Biochemist: The target is a DUF3558 domain-containing protein from Nocardia.

Target sequence: MTDPKLQPPPQDNQYTQATARPKVVFDPCTWISDADIELTGFQPESRKRGADLVAEYTFLTCDFRTTDQTMSLGLDSGNITWEENLRKNGEWLEPTTVNGRQAGFVNGEPGSENDCSVHLLTKVGVVFVRTHSLSLGQRQNLDPCANIMEIASVVEKSIGKEN

Starting binder sequence: RRRRRRRRRRRLRLIAESDFGTAVYRYIDDDGNRYHLEFDKEGDGYRLKLVHNSNVYSFSNFSEEEIEAPEEIVEEIIEEIEEEEEEE

In silico complex, binder last:
């Protein structure tokens, strides 16, 4: 993936020198192929790097949309620990596995009715797989959770067994 | 005029918090674009940090009241960043 707009920011800046957290390895915007994005049902051409964060925490991001503009897919790869993740999401997180990887299905948080997510444990942190029903999808009452486990399975394969 | 219901969707969510007062939020705008922002204590206030299009941004002097309900501030900052990037 060589598009300059899709490349991740450097993880060495004045704000990262104070953190003991490991660098994020999996970059969702450059590691997942167009073919794999197609398998998730999202449009590869809509691939867009989100507003990353590189400070005490690092979150690398990528966004996609369906061709009919009913759903968005938001992928985050962060160095938040699983313990921190459970502290913030545990009330709505159901433990599960994805391709043998420790994971959590997250749904039901008040105020997040148009979102559904799967959190995937990595060696350096957590990968977030989030679907969101856009305005058009909301008018159609589309369920953001309908395909999320399949989408997470595709994403997980791009993370790599060593991460 | 802005509808009250949009604020109840909680487009800004706290997703991480350290023992030292660092807080990370995820913001999702009306178009579904997602942003990650970190607030750190700095003196009597807070500093906001984010990266957008490989540019590192930092804004200081946020009050505790502002960071307890940061949605409007985050929207203003993202708009300002996008304007700044268009000018370059």
């Amino acid at each position: 993936m060589t598009d300059p707009k899709l490349q991740p920011p450097p993880q060495d800046n004045q704000y990262t020198q104070a953190t003991a957290r490991p660098k994020v390895v999996f970059d969702p915007c450059t590691w997942i192929s167009d073919a794999d994005i197609e398998l998730t049902g999202f449009q590869p051409e809509s691939r867009k790097r989100g507003a990353d964060l590189v400070a005490e925490y690092t979150f690398l991001t990528c966004d996609f949309r369906t061709t009919d503009q009913t759903m968005s897919l938001g992928l985050d790869s962060g160095n938040i620990t699983w313990e921190e993740n459970l502290r913030k999401n545990g009330e709505w997180l159901e433990p599960t596995t994805v391709n043998g990887r420790q994971a959590g299905f997250v749904n039901g948080e008040p105020g997040s009715e148009n979102d559904c997510s799967v959190h995937l444990l990595t060696k350096v942190g957590v990968v977030f797989v989030r679907t969101h029903s856009l305005s058009l999808g909301q008018r159609q009452n589309l369920d953001p959770c309908a395909n999320i486990m399949e989408i997470a399975s595709v994403v997980e394969k791009s993370i790599g067994k060593e991460n | 005029r802005r509808r009250r219901r949009r604020r109840r969707r909680r487009r800004l969510r706290l997703i991480a918090e350290s023992d030292f007062g660092t807080a990370v939020y995820r913001y999702i705008d009306d178009d579904g674009n997602r942003y990650h922002l970190e607030f750190d204590k700095e003196g009597d206030g807070y500093r906001l940090k984010l990266v957008h299009n490989s540019n590192v941004y930092s804004f200081s002097n946020f009050s505790e009241e502002e960071i307890e309900a940061p949605e409007e501030i985050v929207e203003e900052i993202i708009e300002e960043i996008e304007e700044e990037e268009e000018e370059e």

Structural biologist: The structures are models, and the effects on binding are predicted by scoring them, not measured.

Biochemist: What does Glu38→Arg/Lys49→Pro do in the binder's third and fourth strands?

Structural biologist: Predicted binding is greatly reduced. Glu38 lies against target Leu53, Ala55 and Glu56 and hydrogen-bonds to the backbone of Glu56 and Tyr57, while binder Lys49 meets target Tyr15 and Ala55. The candidate cannot be placed reliably. Charge reversal or a strand-breaking proline could be responsible.

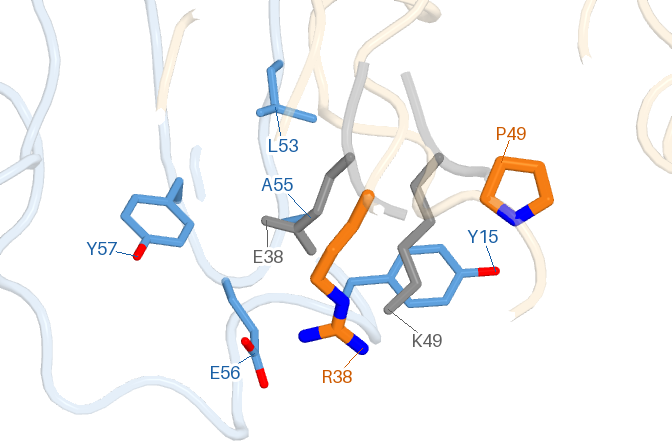
Glu38→Arg/Lys49→Pro overlaid on the earlier pose, with old side chains gray, new ones orange, and target Tyr15, Leu53, Ala55, Glu56 and Tyr57 blue. Dashes in these pictures mark polar contacts in a single prediction; some don't hold up in repeat predictions, and the text doesn't count them.

Biochemist: And Arg13→Lys, in the first strand?

Structural biologist: Predicted binding is essentially unchanged, so Arg13 stays. Lysine, also positive, keeps the salt bridge to target Glu109 and hydrogen-bonds to target Asn89 instead of Ser112.

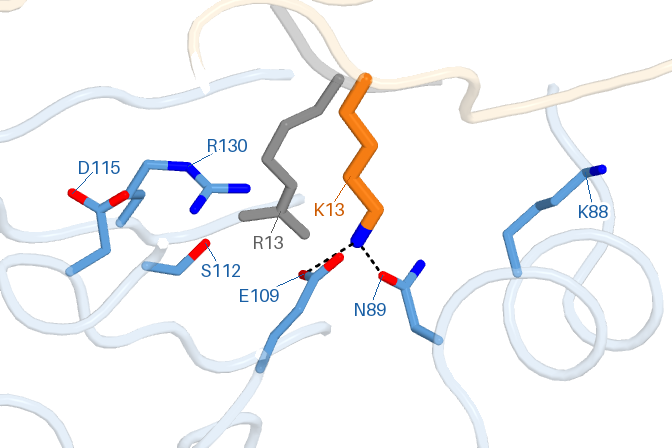
Arg13→Lys with target Asn89, Glu109, Ser112 and Arg130.

Biochemist: What about Arg34→Tyr/Leu37→Pro, in the third strand?

Structural biologist: That is a large predicted loss. Tyrosine cannot replace arginine's salt bridges to target Asp63 and Asp76. Leu37 only grazes target Leu53, but proline may distort the strand. With no dependable model of the complex, the cause stays open.

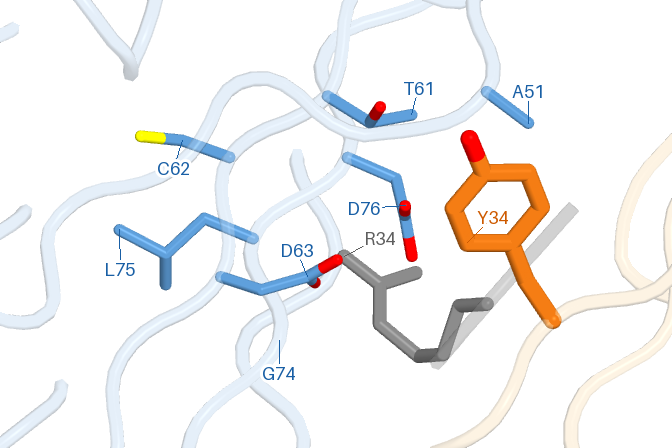
Arg34→Tyr with target Ala51, Asp63 and Asp76.

Biochemist: How does Gly32→Ser fare, earlier in that strand?

Structural biologist: It is about level by the score and is not kept. Glycine hardly reaches target Arg65, and serine adds only glancing contact with target His132 and Leu134.

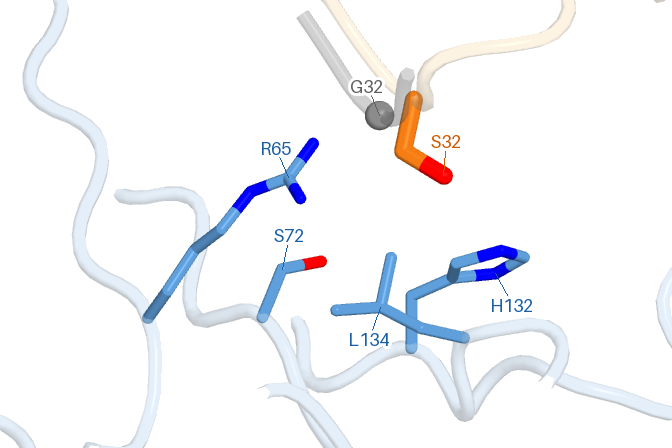
Gly32→Ser with target Arg65, His132 and Leu134.

Biochemist: And Ile15→His/Lys49→Arg, in the first and fourth strands?

Structural biologist: The pair is computed to be very unfavorable. Ile15 rests on target Phe59, a hydrophobic partner that may suit polar histidine poorly. But the contacts of binder Lys49 with target Tyr15 and Ala55 are also at stake, and no trustworthy pose emerges.

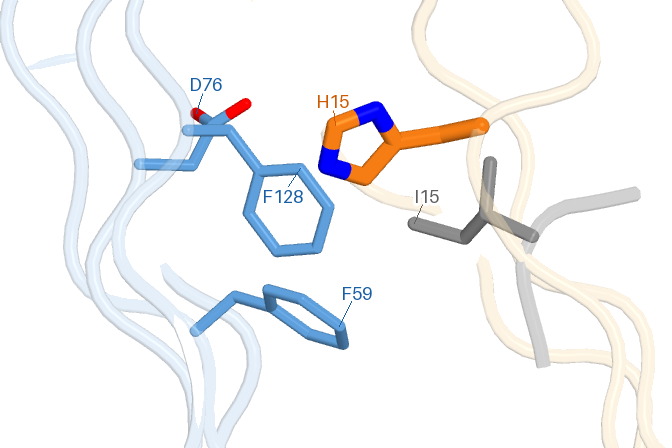
Ile15→His with target Phe59, Asp76 and Phe128.

Biochemist: What happens with Glu38→Asp?

Structural biologist: It is predicted to weaken binding sharply, and the binder's placement becomes uncertain. Aspartate keeps the charge but is one carbon shorter, so it probably cannot reach the backbone of target Glu56 and Tyr57 as glutamate does.

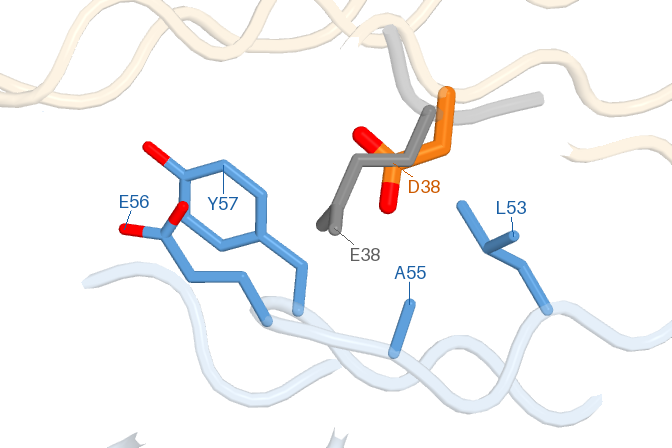
Glu38→Asp with target Leu53, Ala55, Glu56 and Tyr57.

Biochemist: And Arg8→Gln, in the first helix?

Structural biologist: The substitution is computed to be neutral and is left behind. Arginine just brushes target Gly111, and glutamine finds no lasting partner.

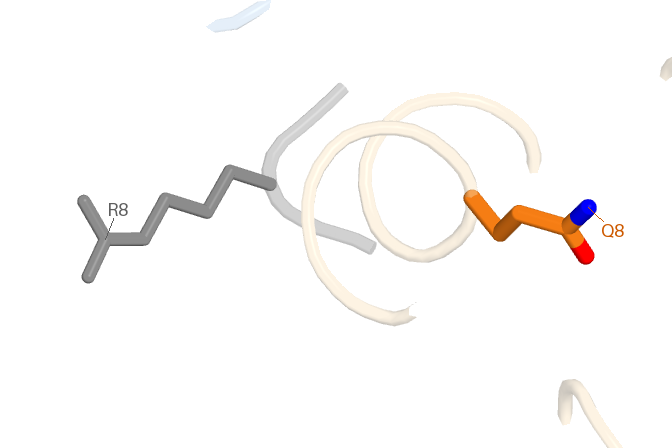
Arg8→Gln with the old binder overlaid on the new pose and no target residue near enough to draw.

Biochemist: What does Arg13→Tyr do?

Structural biologist: Predicted binding stays about the same, and the starting design remains the running best. Tyrosine gives up the bonds to target Glu109 and Ser112, so these seem dispensable, or are offset by removing a positive charge near target Arg130.

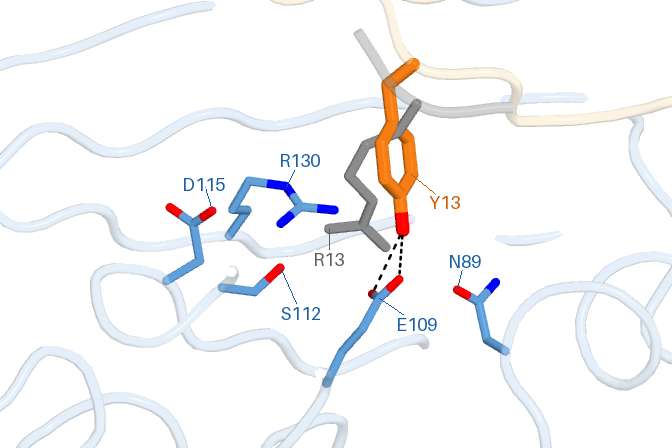
Arg13→Tyr with target Glu109, Ser112 and Arg130.

Biochemist: How about Glu17→Asp/Arg34→Val, in the first and third strands?

Structural biologist: It gives a large predicted gain and becomes the running best. Asp17 retains the salt bridge to target Lys88 and adds a backbone hydrogen bond with target Tyr57. Val34 gives up the salt bridges to target Asp63 and Asp76, but keeps the backbone pairing with target Ala51 and sits against Thr61 and Asp63. Binder His36 also gains a hydrogen bond to target Thr61. Compact, strand-favoring valine may let the strands fit more closely, though neither substitution can take sole credit.

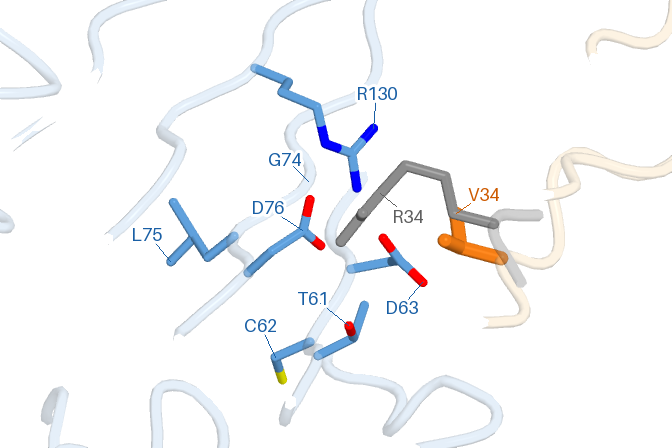
Arg34→Val with target Thr61, Asp63 and Asp76.

Biochemist: From there, what about Ala16→Ser/Leu37→Ile, in the same two strands?

Structural biologist: The candidate is far inferior by the score. Ala16 lies against target Tyr57, whereas serine meets target Ile80, and binder position 37 stays peripheral. A hydroxyl may be unwelcome in this hydrophobic patch, but isoleucine could also matter.

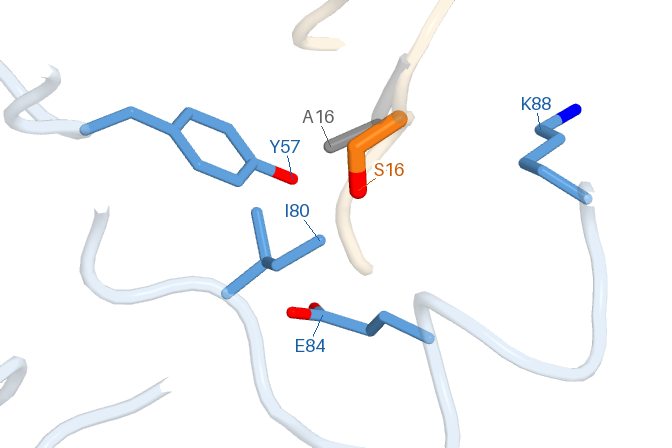
Ala16→Ser with target Tyr57, Ile80, Glu84 and Lys88.

Biochemist: And Asp31→Glu/Lys49→Arg, in a loop and the fourth strand?

Structural biologist: Predicted binding is much reduced. Glu31 preserves the backbone hydrogen bond with target Arg65, while Arg49 keeps target Tyr15 but loses Ala55. The binder shifts and its third strand loosens: Asn33 loses its hydrogen bond to target Lys48, and Val34 its contacts with target Ala51 and Thr61. Arg49 appears in both this loss and an earlier one, but never alone.

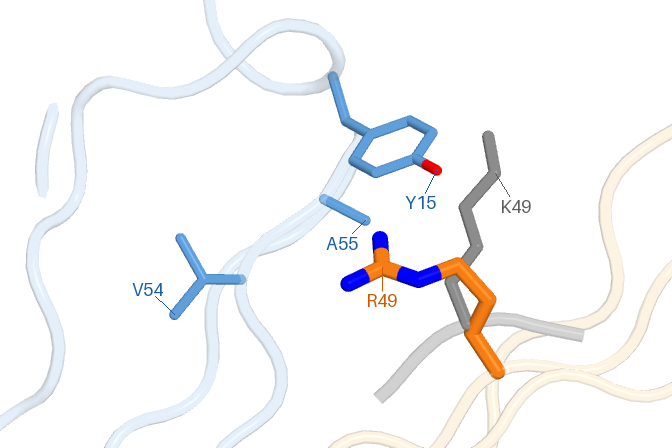
Lys49→Arg with target Tyr15, Val54 and Ala55.

Biochemist: What does Val51→Tyr do in the fourth strand?

Structural biologist: It is predicted to weaken binding. Valine nestles against target Pro9 and Val54 and pairs with the backbone of Asp52. Tyrosine, probably too bulky there, meets target Ala51 and Leu53 instead. The binder moves, losing those same third-strand contacts.

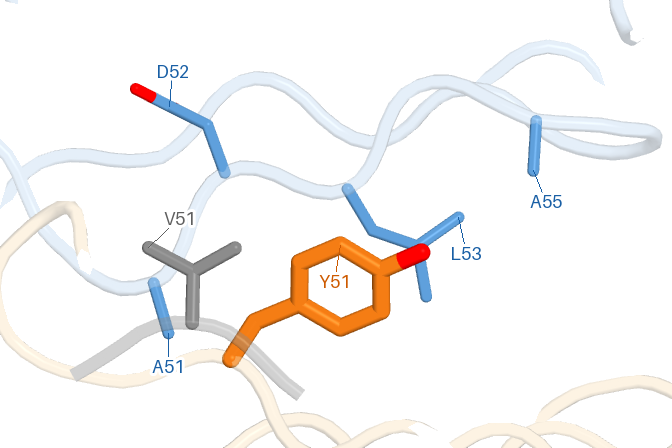
Val51→Tyr with target Ala51, Asp52 and Leu53, the old binder overlaid on the new pose.

Biochemist: And Val24→Leu, in the second strand?

Structural biologist: The predicted loss is large. Valine fits among target Leu53, Tyr57 and Phe59. Leucine loses Leu53, and the third-strand contacts go again. Both side chains are hydrophobic, so shape seems decisive.

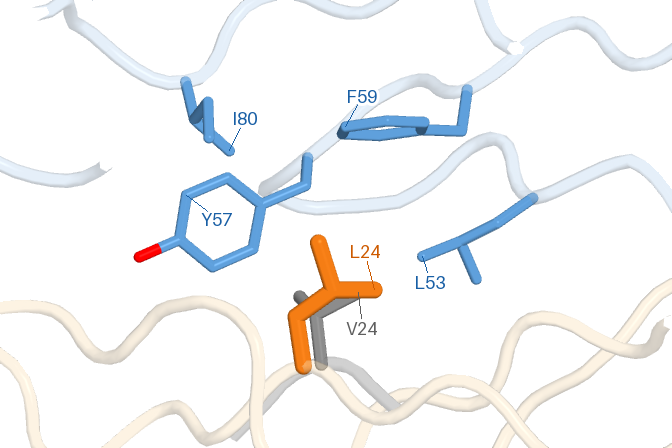
Val24→Leu with target Leu53, Tyr57, Phe59 and Ile80.

Biochemist: How does Ser18→Asp fare in the first strand?

Structural biologist: Predicted binding is improved, making this the running best. Either residue merely skims target Tyr57. Elsewhere, binder Arg47 gains contact with target Tyr15, and binder Val56 loses target Asn13. These contacts do not clearly explain the gain.

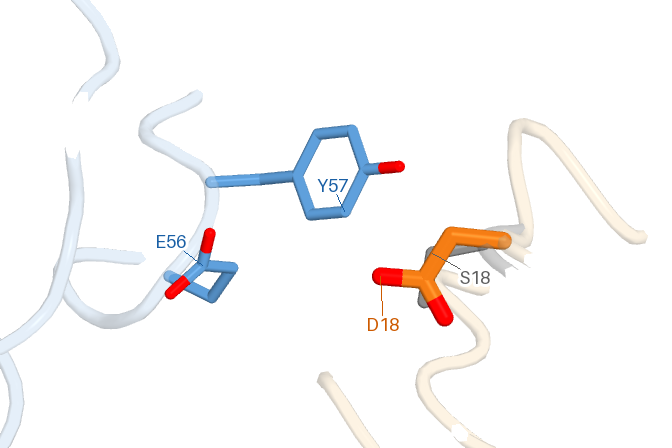
Ser18→Asp with target Glu56 and Tyr57.

Biochemist: What about Asp17→Val next door?

Structural biologist: It is computed to be strongly unfavorable. Valine cannot form the salt bridge to target Lys88 and makes only marginal contacts, suggesting that the negative charge matters here.

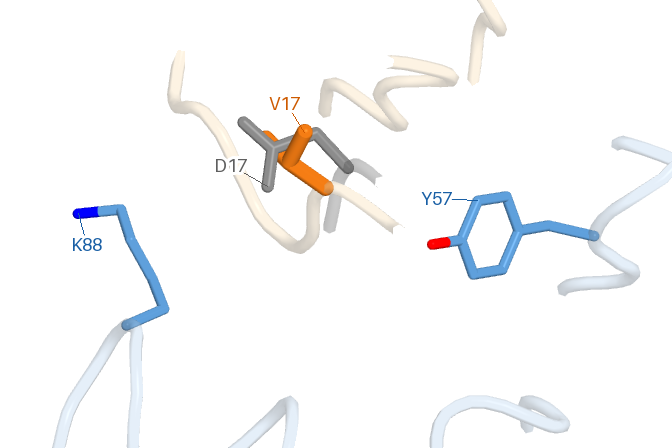
Asp17→Val with target Tyr57 and Lys88.

Biochemist: And Arg13→Lys/Lys49→His?

Structural biologist: Predicted binding is roughly unchanged, so neither is carried forward. Lys13 keeps the salt bridge to target Glu109 without the hydrogen bond to Asn89. His49, like lysine, touches both target Tyr15 and Ala55, which may be why it is tolerated.

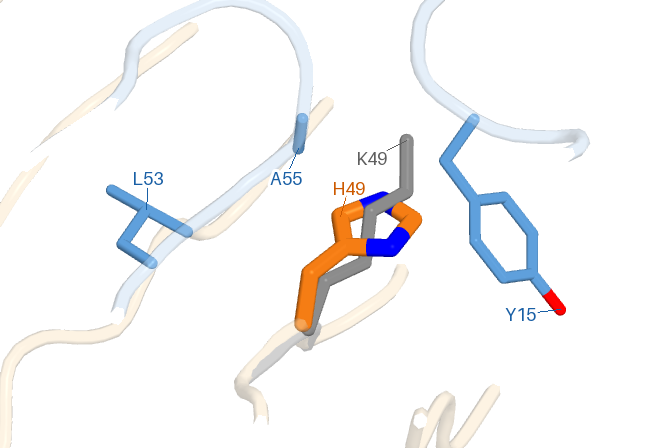
Lys49→His with target Tyr15, Leu53 and Ala55.

Biochemist: What does Tyr35→Val do in the third strand?

Structural biologist: By the score, it is markedly inferior. Tyrosine leans on target Ala51, which valine scarcely reaches, and binder Asn33 and Val34 again lose their holds on target Lys48, Ala51 and Thr61. The ring may brace this stretch.

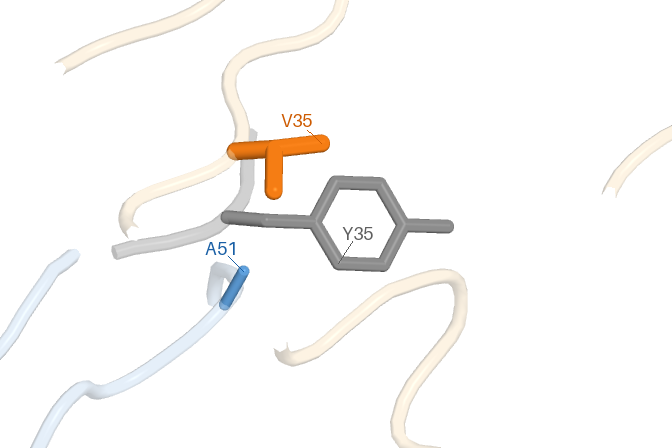
Tyr35→Val with target Ala51.

Biochemist: And Glu38→Tyr?

Structural biologist: It brings a steep predicted loss, with no convincing bound arrangement. A bulky neutral ring presumably cannot reproduce the carboxylate's hydrogen bonds to the backbone of target Glu56 and Tyr57.

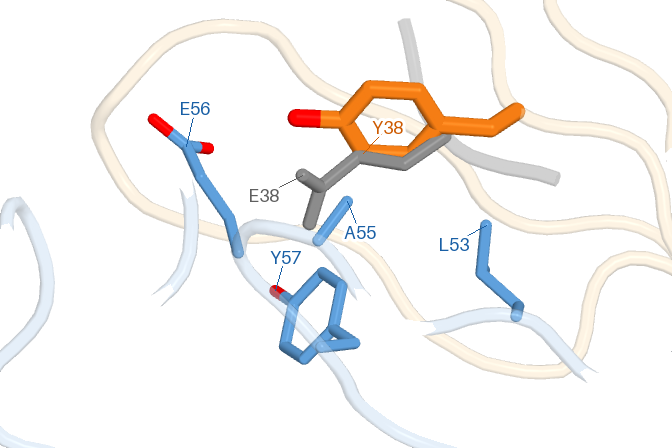
Glu38→Tyr with target Leu53, Ala55, Glu56 and Tyr57.

Biochemist: Which design is best overall?

Structural biologist: The one carrying Glu17→Asp/Ser18→Asp/Arg34→Val, which is far superior to the start by the score and has a confidently modelled interface.

Its sequence: RRRRRRRRRRRLRLIADDDFGTAVYRYIDDDGNVYHLEFDKEGDGYRLKLVHNSNVYSFSNFSEEEIEAPEEIVEEIIEEIEEEEEEE

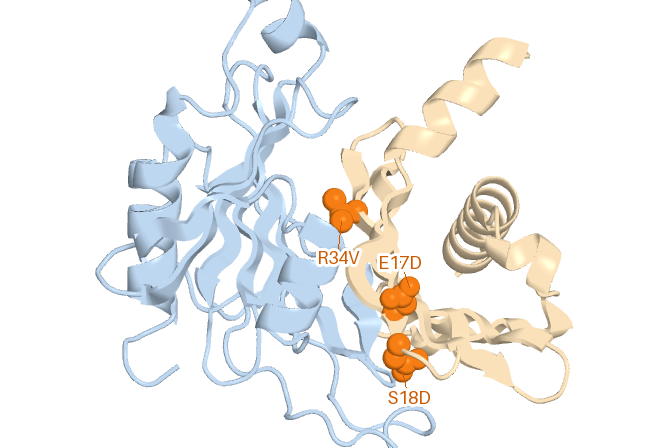
The final complex, with the target pale blue, the binder pale orange and the side chains of Glu17→Asp/Ser18→Asp/Arg34→Val as orange spheres.

Biochemist: So what does this target want from a binder?

Structural biologist: The predictions favor backbone pairing with target Ala51 and Asp52, supplied by binder Val34, His36 and Val51, with aromatic Tyr35 alongside. Several losing candidates disturb the stretch around Val34, even from other strands. They also favor closely fitting hydrophobic side chains, binder Ile15, Ala16 and especially Val24, over target Leu53, Tyr57 and Phe59, although the evidence for positions 15 and 16 comes from paired substitutions.

Among the binder's polar residues, they favor glutamate at 38 to reach the target's loop backbone, an acid at 17 facing target Lys88, and aspartate at 18 for less obvious reasons. Lysine or histidine at binder position 49 covers target Tyr15 and Ala55, while binder positions 8, 13 and 32 tolerate the changes tried. The predictions argue against enlarging Val24 or Val51, shrinking Tyr35, removing the charge at 17, replacing Glu38 even with aspartate, and probably putting proline in the strands.